# Side-chain changes in a nanobody against a Paenibacillaceae spore coat protein

The starting design is a 124-residue nanobody that lies against the helices of a spore coat protein from Paenibacillaceae. Every structure and binding outcome described here is computed rather than measured.

Target: MQAMTNKELEYVIDSMSNEDLLMKTCAAAAAVSTHPAVKSCCEAMVHTHQANYNTLLQSLQQHQTIAPMN

Starting nanobody: EVQLVESGGGVVQPGGSLRLSCAASGFIPGIYTDYWYRQAAGIERELIAAILANGLTVYVDSVKGRFTISRDNSENTMYLQMNSLRAEDTGLYYCARLVFIALSLGRVKIVESWGQGTLVTVSS

A model of the two together, with the target as the first chain:
Amino acid sequence: MQAMTNKELEYVIDSMSNEDLLMKTCAAAAAVSTHPAVKSCCEAMVHTHQANYNTLLQSLQQHQTIAPMN
Amino acid sequence: EVQLVESGGGVVQPGGSLRLSCAASGFIPGIYTDYWYRQAAGIERELIAAILANGLTVYVDSVKGRFTISRDNSENTMYLQMNSLRAEDTGLYYCARLVFIALSLGRVKIVESWGQGTLVTVSS
Repeated sequence: MQAMTNKELEYVIDSMSNEDLLMKTCAAAAAVSTHPAVKSCCEAMVHTHQANYNTLLQSLQQHQTIAPMN
Repeated sequence: EVQLVESGGGVVQPGGSLRLSCAASGFIPGIYTDYWYRQAAGIERELIAAILANGLTVYVDSVKGRFTISRDNSENTMYLQMNSLRAEDTGLYYCARLVFIALSLGRVKIVESWGQGTLVTVSS
């Protein structure tokens, strides 16, 4: 497993920020929705974006741990 | 519109320290991710550190353990503490802010702002 390049690191950081925004947007939509099916869909999308964020975070942590530091 | 101004650059000996500041003016509602980049003469600008909206910090290997990025939201200012400076740290240091803005239908807009740079010279 190779260390991330600066461009790959930028992409991961930007993607995490994008998922963070989408989680918050979906949560706001769920909170204001009056239709049960729409509210449920928005809540499911929050979980999807949180899972994506966590996957990106894990990738960041795994690649930085493997990178030669010593 | 967000405008960024760096300060704190200067000449310092190897092993020395500097603290860079990046003062932001203006406001755009959104998710903020703040960055420090550096550029040595004749090469591409390189990412060195980032701080995400939730406070998570990320560093490239060449500065990890020596540099610390931080942000003071009450003063709308980001900082880079640079310790144990080396000659290879010489360069023009830029701050950048990306604002992630929600648009309708799940679309995202990114507004990118850059400072003009502050020069750091590490020489004996």

Numbering is sequential along each chain and follows no antibody scheme. The binder's CDR2 rests on target Leu9, Ile13, Met16 and Leu60, while CDR3 covers the surface from target Asp14 to Leu22. Binder Thr33, Tyr35 and Tyr37 form hydrogen bonds with target Ser17, Asp14 and Glu10, respectively. Each variant is compared with its parent, the best design so far.

## CDR2 and its nonpolar contacts

Against the target, tryptophan in place of binder Leu56 makes for a worse predicted binder. The leucine only grazes target Met16 and Leu57, and the variant cannot be placed reliably. The indole ring may be too bulky for this spot.

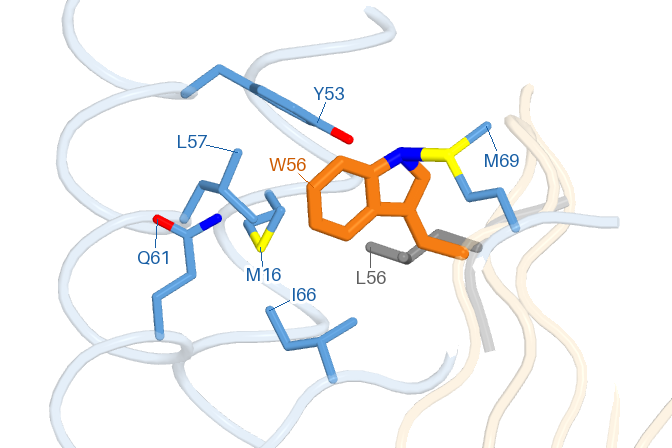
Tryptophan (orange) in place of binder Leu56 (gray), with target residues in blue, including Met16, Leu57 and Ile66. In every panel, a dashed line is a polar contact in that particular model; the text counts only contacts that most of the models share.

When arginine is put in place of binder Val58, contact with the target is expected to weaken greatly. Valine sits against target Leu9, Ile13 and Leu60, whereas the variant has no dependable binding arrangement. A long, charged side chain is presumably hard to bury among these nonpolar groups.

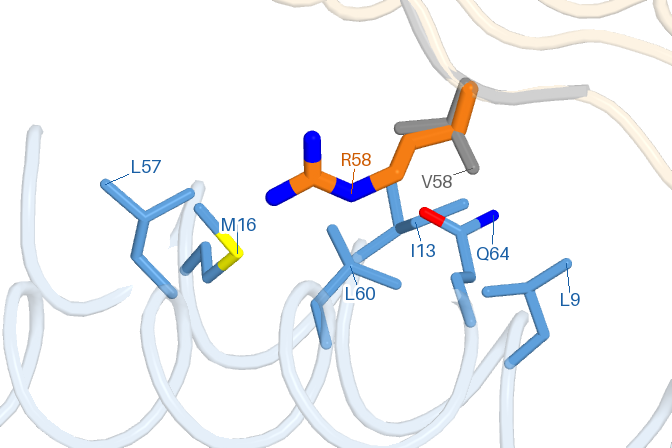
Arginine in place of binder Val58, overlaid on the parent's pose near target Leu9, Ile13 and Leu60.

Threonine in place of binder Val58 reduces predicted affinity for the target, and the model again leaves the complex uncertain. Threonine has nearly the shape of valine but carries a hydroxyl instead of one methyl group. This suggests that polarity alone is costly beside target Leu9, Ile13 and Leu60.

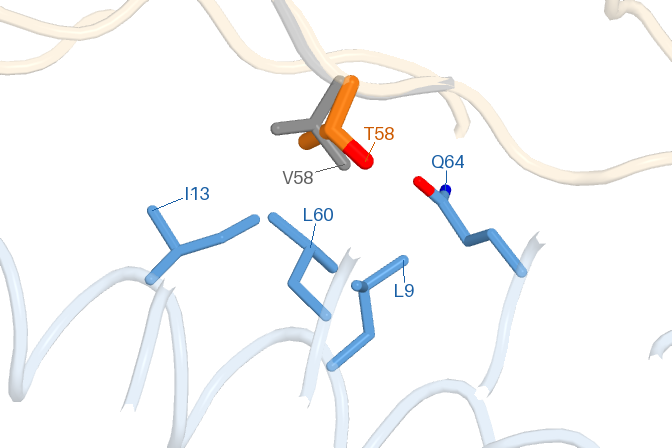
Threonine in place of binder Val58, overlaid on the parent's pose near target Leu9, Ile13 and Leu60.

## CDR3 and the end of CDR2

Relative to the parent, the variant with glutamine in place of binder Phe100 is predicted to bind worse. The CDR3 ring lies across target Asp14, Ser17, Asn18 and Leu21, and no trustworthy pose emerges without it. A flexible amide is likely a poor substitute for that broad, flat surface.

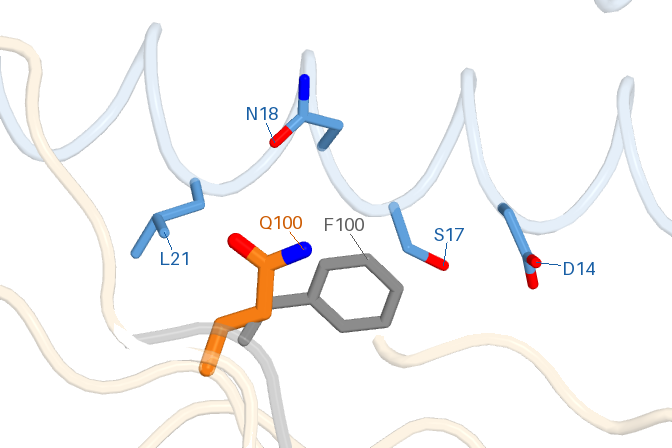
Glutamine in place of binder Phe100, overlaid on the parent's pose with target Asp14, Ser17, Asn18 and Leu21.

Methionine in place of binder Ala102 makes for an essentially unchanged binder in the prediction. Alanine meets target Leu21, and the longer methionine also reaches Leu22 and Thr25. The extra contact brings no clear benefit, so alanine stays.

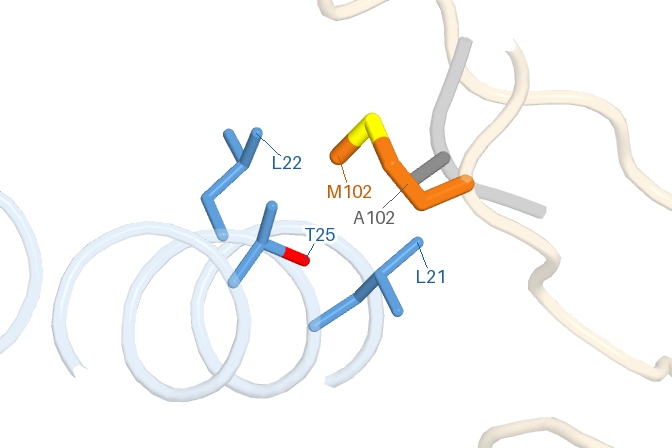
Methionine in place of binder Ala102, with target Leu21, Leu22 and Thr25.

When the binder takes leucine in place of Tyr59 and threonine in place of Gly106, contact with the target is expected to strengthen. In CDR2, position 59 goes from brushing target Gln64 to forming a backbone hydrogen bond with it. In CDR3, Thr106 keeps glycine's faint contact with target Leu22 and adds one with Met45.

Elsewhere, binder Ala102 and Leu105 gain packing against target Thr25, and Leu105 also against target Cys26, while binder Ile31 loses its contact with target Lys24. CDR3 may be better seated, but neither change can be credited alone. Both pass into the new parent.

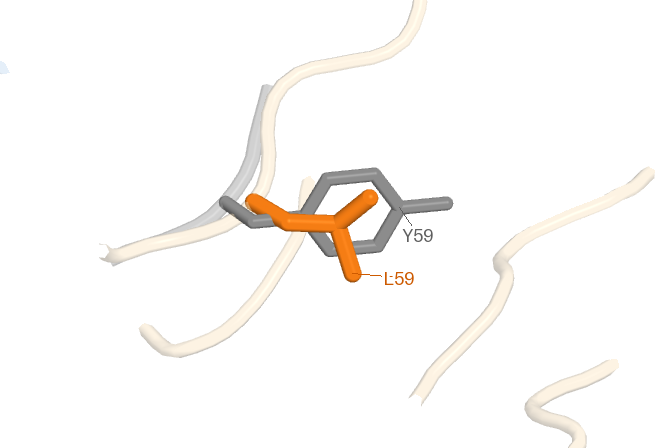
Leucine in place of binder Tyr59, with no target residue near enough to draw.

Combining glutamine in place of binder Val58 with histidine in place of binder Leu105 sharply reduces predicted affinity. In the parent, Val58 meets target Leu9, Ile13 and Leu60, and Leu105 meets target Thr25, Cys26 and Ala29. The variant has no reliable pose. Both changes put polar groups at packing sites, a plausible cause, though their shares cannot be separated.

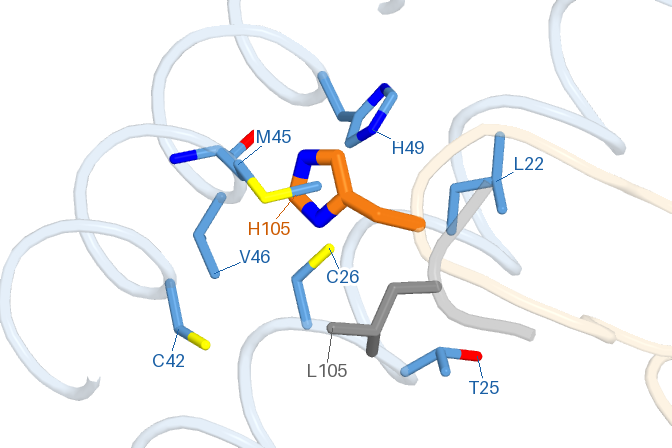
Histidine in place of binder Leu105, overlaid on the parent's pose near target Thr25, Cys26, Cys42 and Met45.

Compared with the parent, a binder with methionine in place of Ser104 is expected to bind worse. This CDR3 serine skims target Leu22 and Thr25, and methionine skims only Thr25. Target Gln64 also loses its hydrogen bond with binder Leu59 and engages binder Lys64 instead. These shifts do not clearly explain the loss.

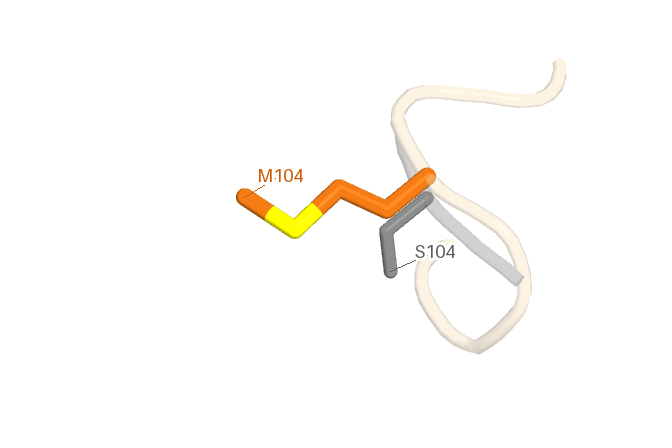
Methionine in place of binder Ser104, with no target residue within drawing range.

## Across CDR2 and CDR1

Against the target, serine in place of binder Asn54 makes for much the same predicted binder. The CDR2 asparagine forms a hydrogen bond with target Tyr53, which the shorter serine hardly reaches. That bond appears to contribute little, and the parent is retained.

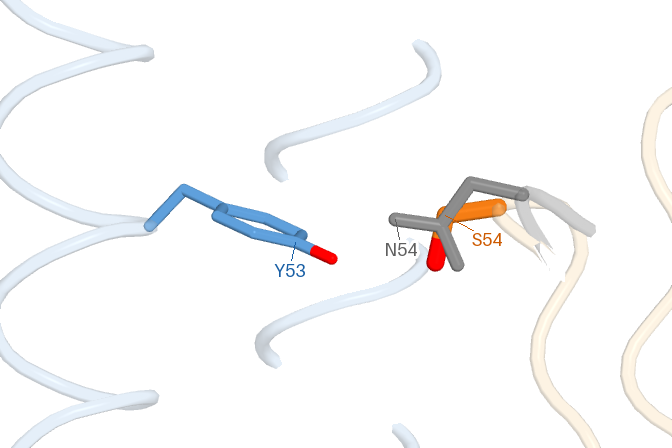
Serine in place of binder Asn54, with target Tyr53.

With aspartate in place of binder Asn54, contact with the target is predicted to strengthen. Aspartate keeps the hydrogen bond to target Tyr53, although it brings a negative charge close to target Asp20. A carboxylate may accept a stronger hydrogen bond than a neutral side chain does, enough to outweigh the repulsion, but the contacts do not settle this. The variant becomes the parent.

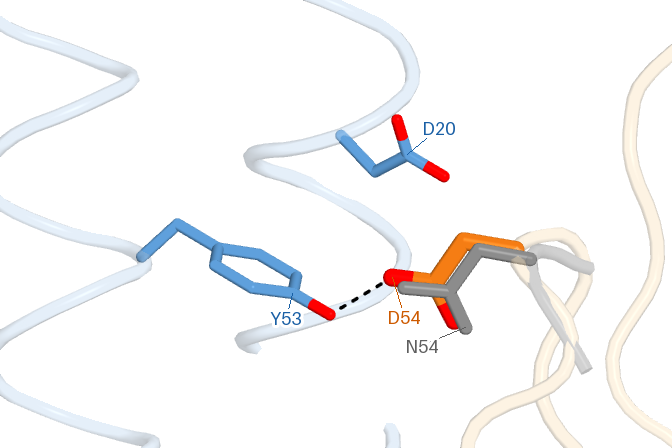
Aspartate in place of binder Asn54, with target Asp20 and Tyr53.

Histidine in place of binder Leu59 is roughly neutral with respect to predicted affinity. The backbone hydrogen bond with target Gln64 fades to a marginal contact, which suggests that the bond is dispensable. Leucine is kept.

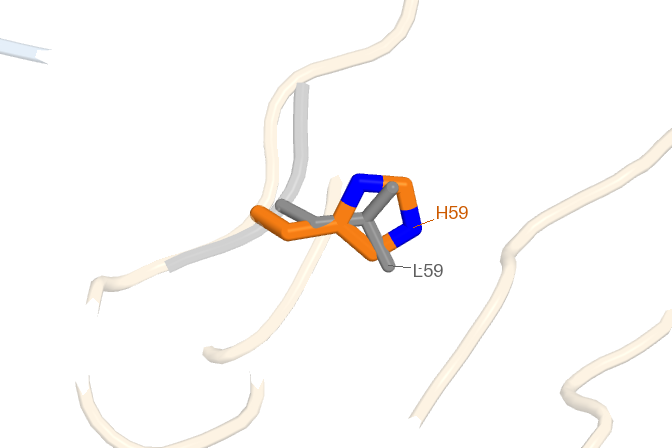
Histidine in place of binder Leu59, with no target residue close enough to show.

Relative to the parent, the variant with valine in place of binder Ala53 is predicted to bind worse. This CDR2 alanine lightly touches target Asp20, and valine also grazes target Lys24. A salt bridge appears elsewhere, between binder Arg107 and target Asp14. A branched, nonpolar group may fit poorly beside charged residues, but the contacts offer no clear cause.

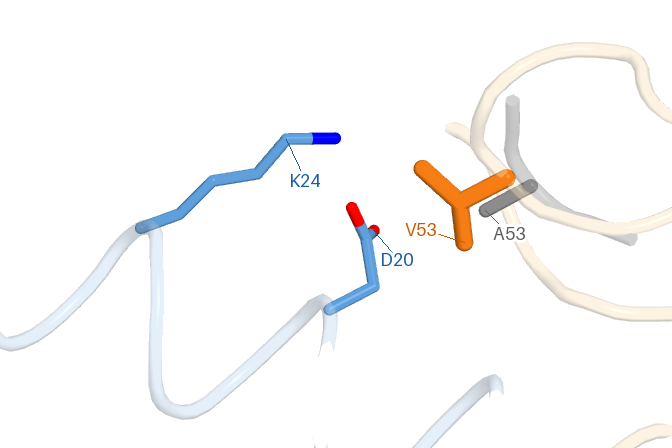
Valine in place of binder Ala53, with target Asp20 and Lys24.

Alanine in place of binder Tyr35 is expected to make for a largely unchanged binder. The CDR1 tyrosine leans on target Ile13 and forms a hydrogen bond with target Asp14, while alanine makes no lasting contact. New hydrogen bonding and packing between binder Asp61 and target Thr65 may compensate. Tyrosine remains in the parent.

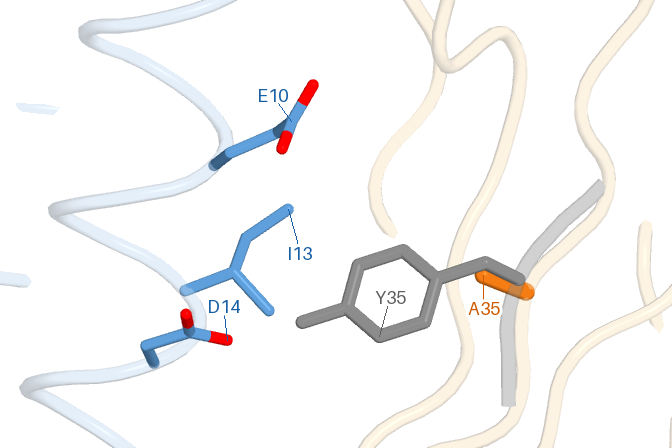
Alanine in place of binder Tyr35, with target Glu10, Ile13 and Asp14.

When lysine stands in place of binder Val58, contact with the target is expected to weaken severely. Valine's fit against target Leu9, Ile13 and Leu60 gives way to a complex that cannot be modelled with confidence. As with arginine, the likely cost is forcing a long, charged side chain into a hydrophobic patch.

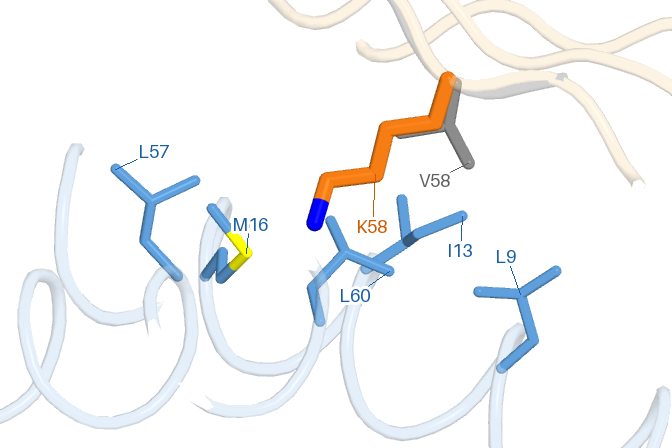
Lysine in place of binder Val58, overlaid on the parent's pose near target Leu9, Ile13 and Leu60.

## The start of CDR3

Lysine in place of binder Leu98 enhances predicted affinity for the target. Leucine scarcely meets target Asp14, whereas lysine lies against it and forms salt bridges with both Glu10 and Asp14 of the target. These acidic residues sit about one helical turn apart, so a positive charge that reaches both plausibly explains the gain. The change is carried forward.

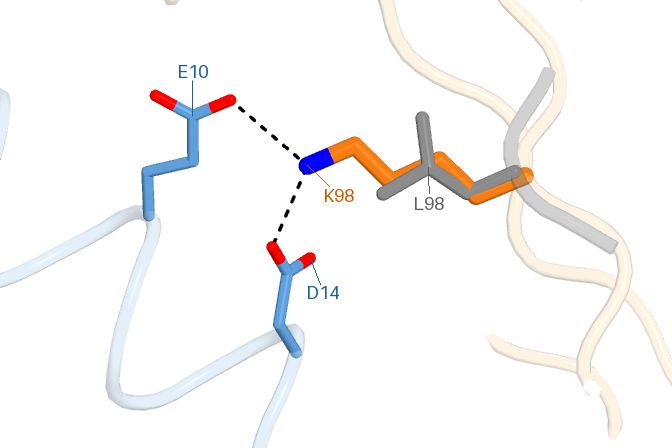
Lysine in place of binder Leu98, with target Glu10 and Asp14.

Relative to this parent, the variant with threonine in place of binder Ile101 is predicted to bind about as well. Either side chain makes only glancing contact with target Leu21, so there seems to be little packing to lose. Isoleucine stays.

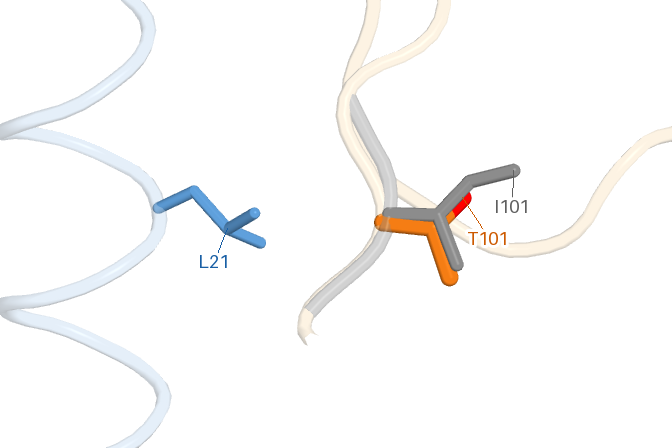
Threonine in place of binder Ile101, with target Leu21.

## The whole interface

The best design overall has aspartate in place of Asn54, leucine in place of Tyr59, lysine in place of Leu98 and threonine in place of Gly106. It is predicted to bind far better than the starting design, and its interface is modelled with confidence.

Final nanobody: EVQLVESGGGVVQPGGSLRLSCAASGFIPGIYTDYWYRQAAGIERELIAAILADGLTVLVDSVKGRFTISRDNSENTMYLQMNSLRAEDTGLYYCARKVFIALSLTRVKIVESWGQGTLVTVSS

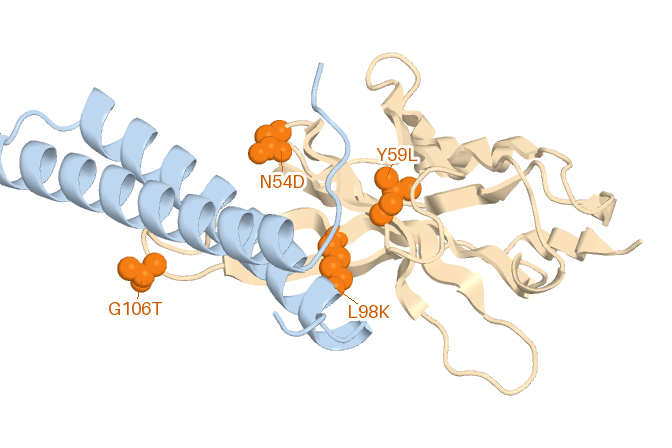
The final complex, with the target in pale blue, the binder in pale orange and the side chains that differ from the start as orange spheres.

The predictions favor a binder that combines nonpolar packing with well-placed charges. The packing calls for a compact, nonpolar valine at position 58, against target Leu9, Ile13 and Leu60, and an aromatic ring at 100, across target Asp14, Ser17 and Leu21. The preferred charges are lysine at 98, facing target Glu10 and Asp14, and aspartate at 54, bonded to target Tyr53. Binder Leu59 and Thr106 are favored as a pair, although histidine serves about as well at 59. Binder Leu105 is probably worth keeping against target Thr25, Cys26 and Ala29, though no variant isolates its role.

The models tolerate alanine at binder position 35, threonine at 101 and methionine at 102. They disfavor the bulkier side chains tried at 53, 56 and 104, glutamine at 100, and polarity at 58, above all a long, positively charged side chain.